# Mutations in a nanobody designed against a DUF6129 domain

Target, a DUF6129 domain-containing protein from Pseudomonadota (possibly one domain of it): MISPERIAEVAAVVVAAGLSEETLARLRTDFADLHFTYCSDDDVGEREPAYAIPGCNIYLIDGSGHCLAFTNDPEVATGLVLAAVDDEI

Starting nanobody, numbered sequentially like the target: QVQLQESGGGVVGPGGSLRLACAFSGREESIQIYAWFRQTPGEERDFVAAIFDGLPVTSYGDFVEGRFTITRDNAKNTVNLQMNFLKPEDTADYYCAASDVGGGSSKKRYWGQGTQVTVSS

Backbone model:
Amino acid sequence: MISPERIAEVAAVVVAAGLSEETLARLRTDFADLHFTYCSDDDVGEREPAYAIPGCNIYLIDGSGHCLAFTNDPEVATGLVLAAVDDEI
Amino acid sequence: QVQLQESGGGVVGPGGSLRLACAFSGREESIQIYAWFRQTPGEERDFVAAIFDGLPVTSYGDFVEGRFTITRDNAKNTVNLQMNFLKPEDTADYYCAASDVGGGSSKKRYWGQGTQVTVSS
């Protein structure tokens, strides 16, 4: 379970600092109870993100099962995918 | 679908103040984040401030150092940036941006055309 405010706080860090190895390390430290995955948005497929910020889409994941699974439900979410987006205009 | 128009830029002396406004039209109810960025020629965009719709979450770039304040005016349908104690280093084009998920379009990121702020000695 991840509160909407907490998801927004993650998004605020990424929007301010950009998506980088340094930002990921900061997120893992500040949100130690959450799982963070970094990938290209091309690898996510057709899915609506929780947030769409410059350079990054943010998705919810549920890691409680056998494999990581995307979810739209914050109540079951255990982590976030930070997906790099290259086509900013 | 979302339209953004900045205003309030201009020329001021060091230590002066300006108030930027970003007017939104279109499907505002799906916008999650309102933000300001700035850019000087030949440099990457620099994050200034963000405010999250419906949540008590705001963020500022480190260089702001408490001098700028982002606010939402629901009555005027604007997001404002109050800029105080301006320095020559604040000279840039200031861009309004919006993040819109679920608005019925595949386009999720919107940018205004920019408003120039010049701080000259």
């Amino acid at each position: 379970m991840i509160s909407p405010e907490r998801i927004a706080e993650v998004a605020a860090v990424v929007v301010a600092a950009g998506l980088s190895e340094e930002t990921l390390a900061r997120l893992r430290t500040d949100f130690a109870d959450l799982h963070f995955t970094y990938c290209s948005d091309d690898d996510v497929g057709e899915r609506e993100p929780a947030y769409a910020i410059p350079g990054c889409n943010i998705y919810l994941i549920d890691g409680s099962g056998h494999c990581l699974a995307f979810t739209n439900d914050p109540e079951v979410a255990t982590g976030l995918v930070l997906a790099a987006v290259d086509d900013e205009i | 679908q979302v339209q953004l128009q900045e205003s309030g830029g201009g020329v001021v002396g060091p230590g002066g103040s300006l108030r930027l406004a970003c007017a939104f039209s279109g499907r505002e109810e799906s916008i999650q984040i309102y933000a300001w960025f700035r850019q000087t020629p030949g440099e990457e965009r620099d994050f200034v401030a963000a405010i999250f719709d419906g949540l008590p979450v705001t963020s500022y770039g480190d260089f702001v150092e408490g001098r700028f304040t982002i606010t939402r005016d629901n009555a005027k349908n604007t997001v404002n940036l109050q800029m105080n104690f301006l320095k020559p280093e604040d000279t840039a084009d200031y861009y309004c941006a919006a993040s819109d998920v679920g608005g019925g379009s595949s386009k999720k990121r919107y940018w205004g055309q920019g408003t120039q702020v010049t701080v000259s000695s």

Every structure and binding outcome here is a computed prediction, not a measurement.

## P56H+S59F

Relative to the starting design, the first baseline, P56H+S59F is predicted to strongly disfavor complex formation. In the nanobody's CDR2, P56 rests against target E5, while S59 only grazes target A12 and A16. Both become aromatic, which may crowd this helix, but the mutant yields no reliable model to check.

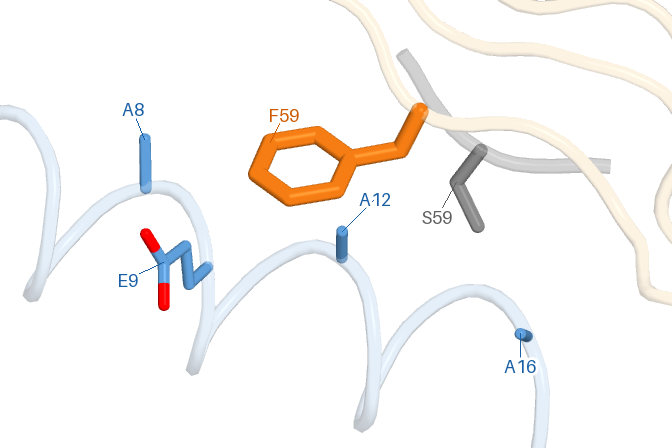
S59F near target A8, E9, A12 and A16, with the old side chain gray, the new one orange and the target blue. These views use one predicted model apiece and draw its polar contacts as dashes; a bond that most other predictions lack is treated as absent in the text.

## F52Y+R109Q

The F52Y+R109Q change seems to hurt predicted binding badly. Nanobody F52, in CDR2, lies against target A8, A11, A12 and Y51. In CDR3, R109 hydrogen-bonds to target N57 and the backbone of I53 and C56. Tyrosine brings a hydroxyl to a largely nonpolar patch, and glutamine lacks arginine's reach and charge. No dependable pose emerges, and either mutation could be responsible.

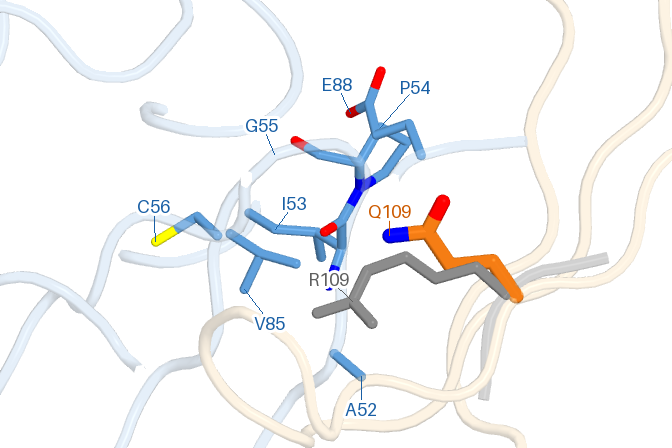
R109Q, laid onto the earlier pose, near target A52, I53, C56 and V85.

## F52L+L55W

In the F52L+L55W mutant, predicted recognition of the target is far poorer than in the baseline. Leucine removes the flat ring at nanobody position 52, while tryptophan enlarges a CDR2 residue that only brushed target P4, E5, A8 and Y51. The complex cannot be modelled confidently, so lost packing and added bulk both remain possible causes.

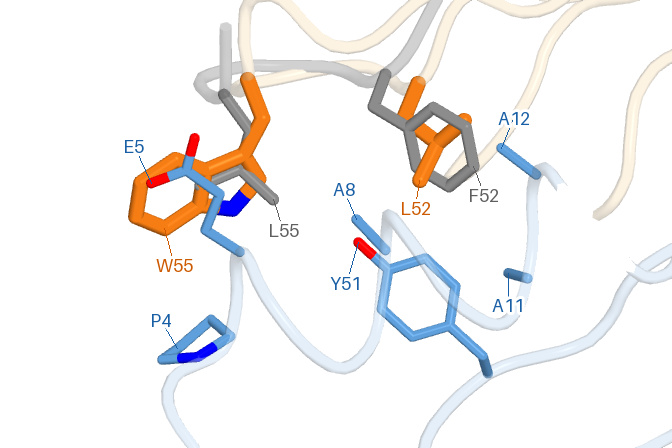
F52L and L55W beside target P4, E5, A8, A11, A12 and Y51.

## P56N+S99F

All told, P56N+S99F is predicted to bind much more weakly. Nanobody N56 does not keep proline's contact with target E5. In CDR3, phenylalanine trades the S99 hydrogen bond to the target A52 backbone for packing against I53 and P54. Nanobody R109 gains a salt bridge to target D87, but K108 leaves target P49 and A52. Neither mutation can be singled out.

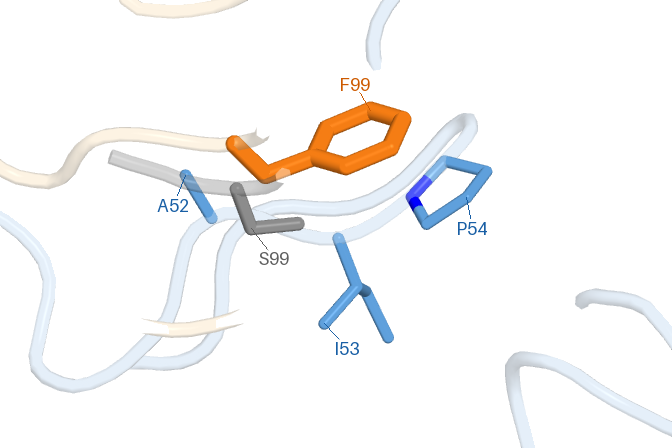
S99F beside target A52, I53 and P54.

## S99D

Relative to the baseline, S99D seems to strongly disfavor the modelled complex. The nanobody's serine hydrogen-bonds to the target A52 backbone, and the aspartate mutant has no trustworthy pose. A negative charge is plausibly costly here, since it would shed water beside nonpolar target residues and, unlike serine, cannot donate a hydrogen bond.

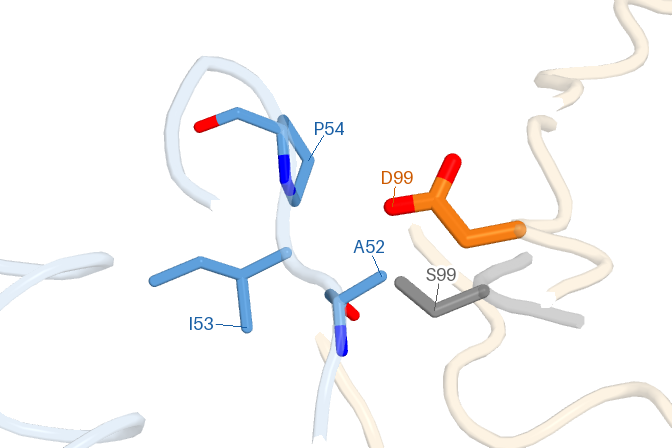
S99D near target A52, I53 and P54.

## F52Y

The F52Y change alone seems to do severe harm to predicted binding. A single added hydroxyl leaves the nanobody without a convincing pose, suggesting that the patch of target alanines and Y51 accommodates a polar ring tip poorly. This mutation could by itself account for the F52Y+R109Q result.

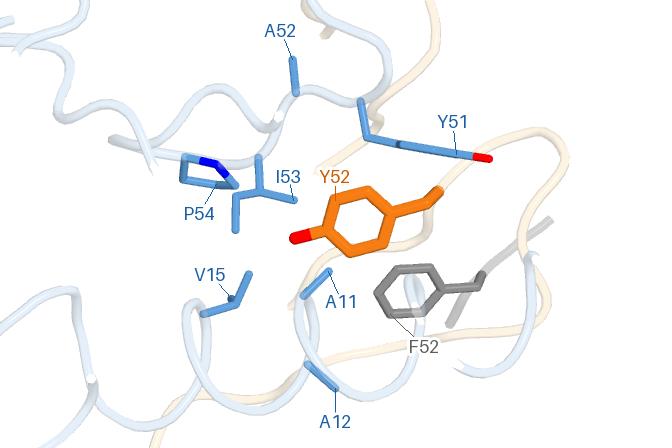
F52Y near target A11, A12, V15, Y51 and I53.

## S99G

In the S99G mutant, predicted recognition is improved over the baseline. Glycine gives up the hydrogen bond to target A52 and now scarcely meets that residue. Elsewhere in the nanobody, I33 moves from target Y51 to I53, L55 settles against target P4, and W111 reaches target I89. The serine's bond is evidently dispensable, and the gain may come from this resettling. S99G becomes the baseline.

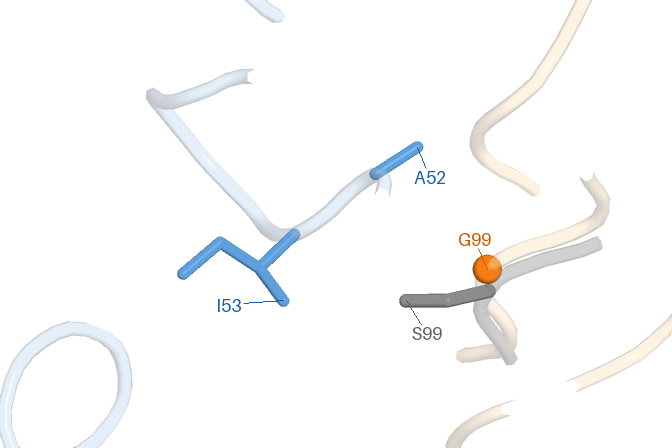
S99G beside target A52 and I53.

## Q32V+F52L

All told, Q32V+F52L is expected to bind far more weakly than the S99G baseline. In CDR1, valine retains Q32's packing against target Y51 but cannot make its hydrogen bond to the A50 backbone. Nanobody L52 keeps target A8 and A12 but loses A11 and Y51. The pose shifts, and neighboring CDR2 residues lose target P4, E5 and A8. Either shortened side chain could underlie the shift.

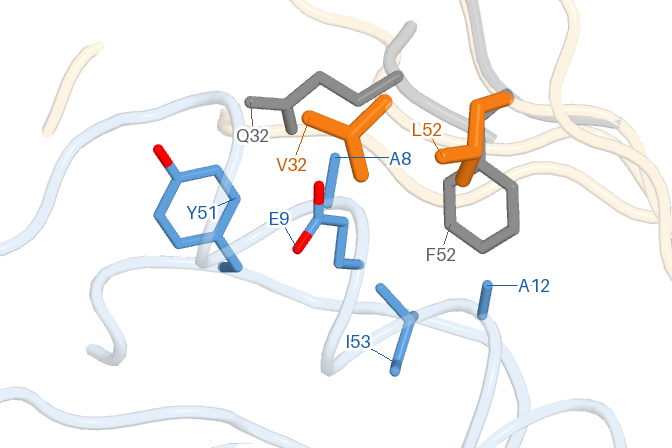
F52L and Q32V near target A8, A12, Y51 and I53, with the old binder laid onto the new pose.

## P56Y+R109L

Relative to the baseline, P56Y+R109L is predicted to disfavor complex formation. Nanobody Y56 finds no stable partner in place of target E5. L109 packs against target I53 and P54, but its hydrocarbon side chain cannot reproduce arginine's hydrogen bonds to I53, C56 and N57. Nanobody Q32 also loses its bond to target A50, so the cost may be spread across several sites.

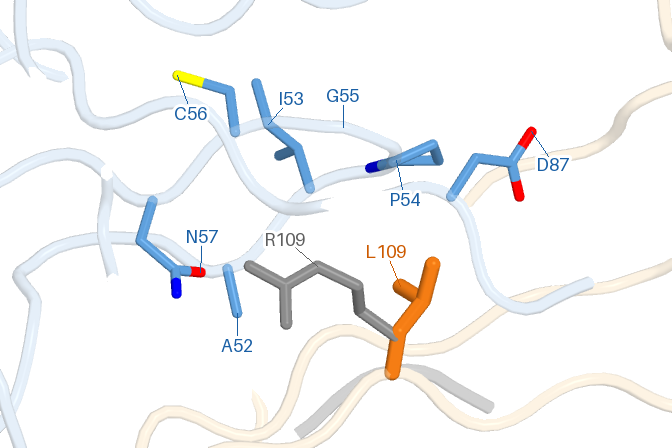
R109L near target I53, P54, C56 and N57.

## F52H+L55R

The F52H+L55R change seems to hurt predicted binding greatly. The smaller, more polar histidine retains only target A8 from the nanobody phenylalanine's contacts. R55 merely skims target P4 and E5, forming no salt bridge with the glutamate. New contacts elsewhere, including a backbone hydrogen bond from nanobody D100 to target A52, apparently cannot offset the looser hold on the helix.

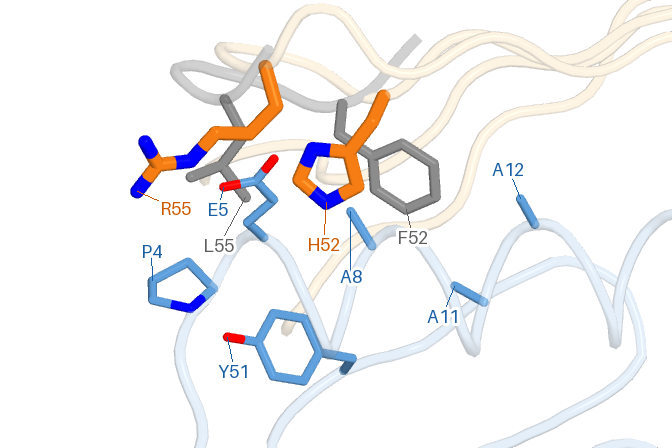
F52H and L55R beside target P4, E5, A8, A11, A12 and Y51.

## F52E+G102R

In the F52E+G102R mutant, modelled recognition is far poorer than in the baseline. Nanobody E52 touches target A8 and hydrogen-bonds to Y51, but loses A11 and A12 and brings charge to a nonpolar surface. In CDR3, R102 loses the backbone hydrogen bond that glycine made to target E48 and hardly contacts it, despite their opposite charges. Both mutations are plausible liabilities.

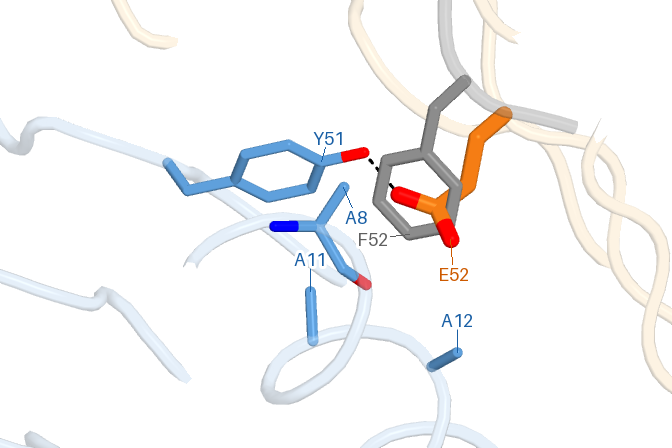
F52E near target A8, A11, A12 and Y51.

## V57H+S59V

All told, V57H+S59V is predicted to bind much more weakly. Nanobody H57 still packs against target A8 and E9, and V59 makes closer contact with target A12 than serine did. These local contacts do not explain the drop. Nanobody L55 and P56 lose target P4 and E5, however, hinting that the larger side chains displace CDR2.

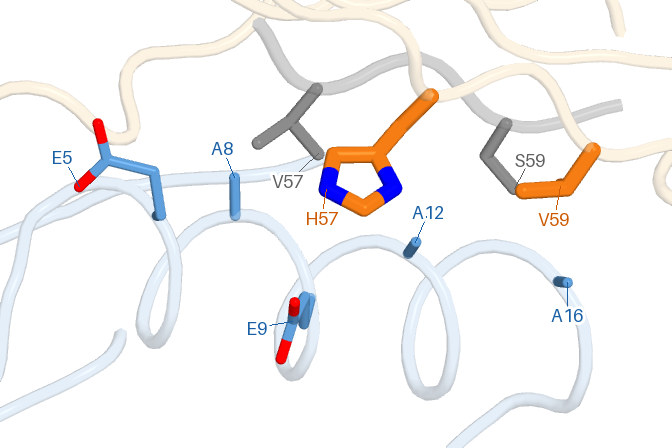
V57H and S59V beside target A8, E9, A12 and A16.

## Q32E+I33T

Relative to the baseline, Q32E+I33T seems to strongly disfavor the predicted complex. In CDR1, Q32 hydrogen-bonds to the target A50 backbone and I33 packs against target I53. Glutamate lacks the amide's donor group, and threonine offers less nonpolar surface. Either could matter, but the mutant's placement is too uncertain to tell.

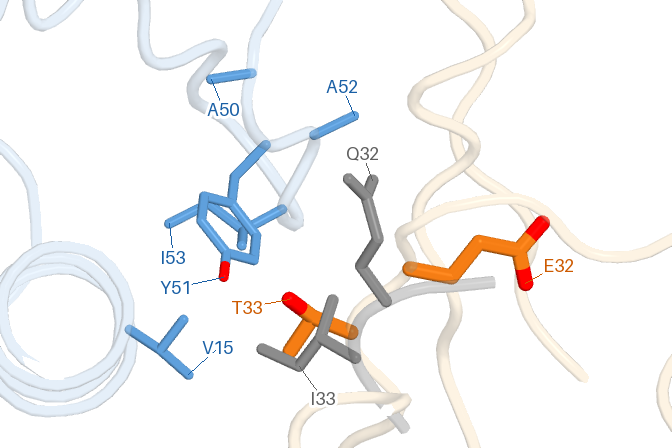
I33T and Q32E near target A50, Y51 and I53.

## F52V+R109M

The F52V+R109M change seems to be very damaging to predicted binding, and no credible pose results. Valine is probably too short to span the target alanines and Y51 as nanobody F52 does. Methionine mimics the flexible stem of R109 but lacks the head that bonds to target I53, C56 and N57. The two effects cannot be separated.

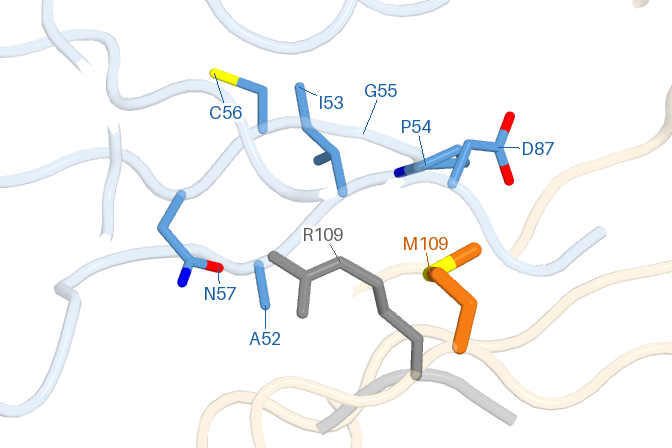
R109M near target A52, I53, C56 and N57.

## Q32I+R109W

In the Q32I+R109W mutant, predicted recognition falls far below the baseline. Nanobody I32 still meets target Y51, and W109 lies against target I53 and P54, but the hydrogen bonds of both original side chains disappear. The pose shifts, with nanobody K108 and W111 losing contacts too. Nonpolar packing appears to be a poor replacement for this set of directional bonds.

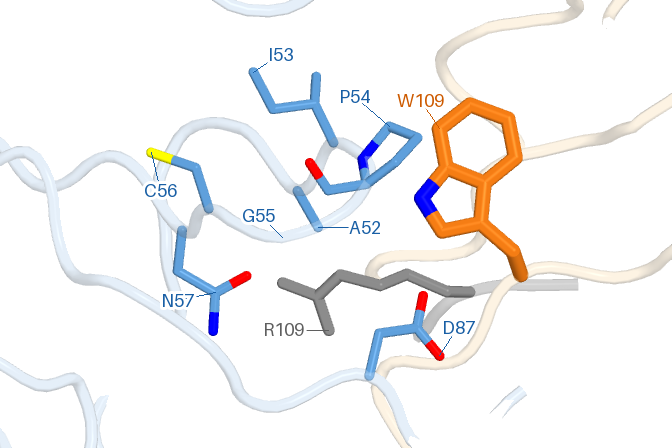
R109W near target I53, P54, C56 and N57.

## G99F+K107R

All told, G99F+K107R is predicted to bind more strongly than the baseline. Nanobody F99 packs against target P54. In CDR3, K107 had no lasting contact, whereas R107 packs against target A52 and V85, hydrogen-bonds to N57 and the I53 and C56 backbone, and forms a salt bridge with D87. It thus occupies the site that nanobody R109 held at the start.

Arginine's broad guanidinium group suits this cluster of acceptors, though neither mutation is tested alone. Phenylalanine at 99 also appeared in the weaker P56N+S99F mutant, so its context seems to matter. Both mutations join the baseline.

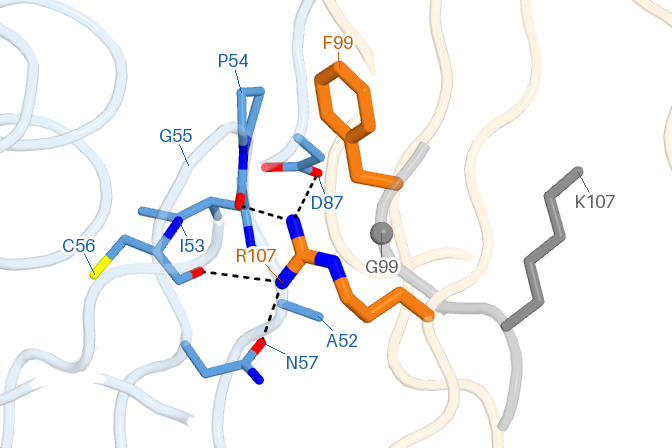
K107R and G99F near target A52, I53, P54, C56, N57 and D87.

## L55V+F99M

Relative to the new baseline, L55V+F99M is predicted to favor complex formation. Nanobody V55 keeps target P4 and adds E5, while M99 preserves the packing against target P54. The R107 salt bridge moves from target D87 to E88. Nanobody R109 also leaves D87, gaining hydrogen bonds to the target A52 and I89 backbone. A compact valine and a flexible methionine may let the loops seat better, although their contributions cannot be separated. Both are carried forward.

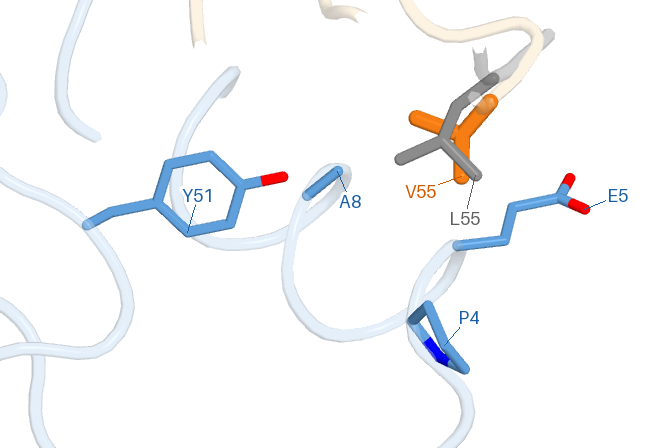
L55V beside target P4, E5, A8 and Y51.

## F52I

The F52I change seems to hurt predicted binding severely, leaving no reliable model of the complex. Isoleucine is hydrophobic, so that property alone is not enough at this nanobody position. Its branched shape probably cannot cover target A8, A11, A12 and Y51 as a flat ring does.

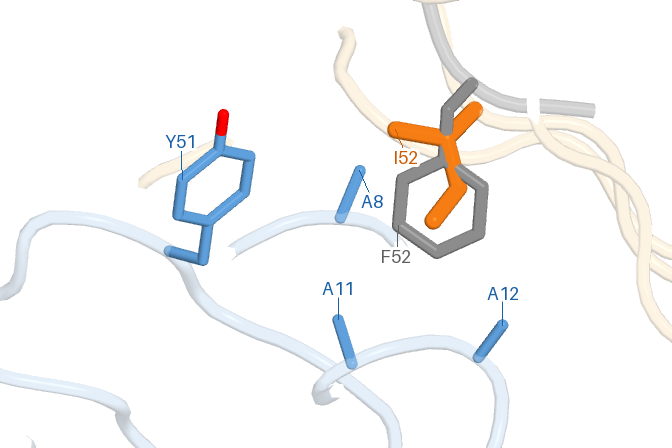
F52I near target A8, A11, A12 and Y51.

## Q32W+R107K

In the Q32W+R107K mutant, predicted recognition is far poorer than in the baseline. Nanobody W32 packs against target A11, Y51 and I53 and exchanges the A50 backbone bond for one to A52. Meanwhile nanobody I33 and F52 lose target Y51, perhaps displaced by the large ring. K107 retains target A52 and N57 but loses V85, the backbone bonds and the E88 salt bridge. Charge alone does not reproduce arginine's contacts, though either mutation may drive the decline.

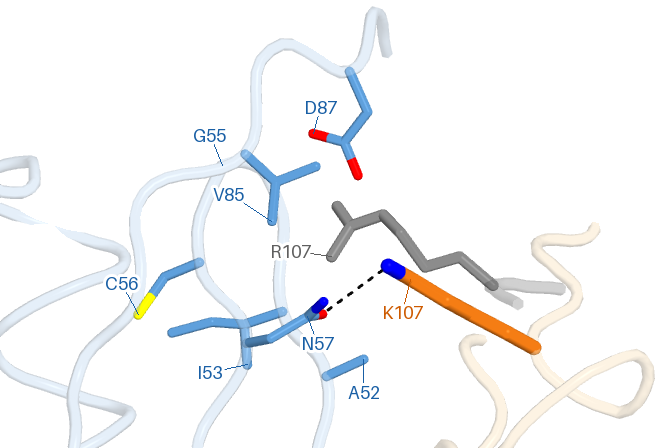
R107K near target A52, I53, C56, N57 and V85.

## The resulting design

The best design carries L55V+S99M+K107R. It has a confidently modelled interface and is predicted to bind far better than the starting nanobody.

Final sequence: QVQLQESGGGVVGPGGSLRLACAFSGREESIQIYAWFRQTPGEERDFVAAIFDGVPVTSYGDFVEGRFTITRDNAKNTVNLQMNFLKPEDTADYYCAAMDVGGGSSRKRYWGQGTQVTVSS

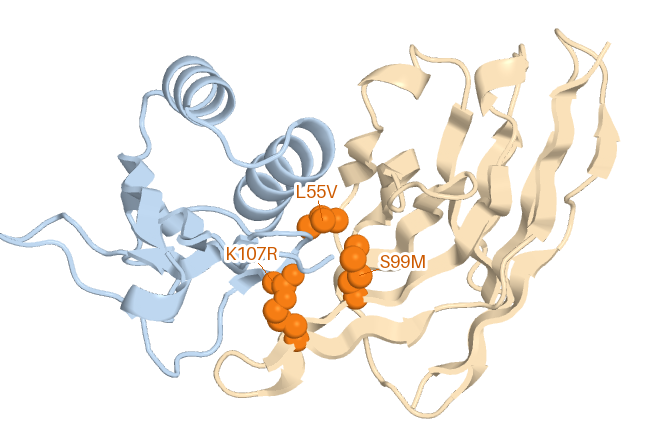
The final complex, with the target pale blue, the nanobody pale orange and side chains that differ from the start as orange spheres.

## What the target asks of a binder

The predictions favor phenylalanine at nanobody position 52, spanning target A8, A11, A12 and Y51. Tyrosine and isoleucine each fare badly there alone, and no mutant replacing it improves. Along the same target helix, they favor compact residues: nanobody V55, P56, V57 and S59.

At the target's strands, they favor an arginine that reaches N57 and the I53 and C56 backbone. Nanobody R107 finally fills this role and pairs with target E88, while R109 bonds to target A52 and I89. Nanobody Q32 and I33 supply a hydrogen bond to target A50 and packing against Y51. The support for these residues comes from paired mutations and is less direct.

Position 99 accepts glycine or, in a suitable context, a nonpolar side chain against target P54, with methionine in the best design. The predictions argue against aspartate there, against bulkier CDR2 residues along the helix, and against trading the glutamine and arginine hydrogen bonds for nonpolar contact.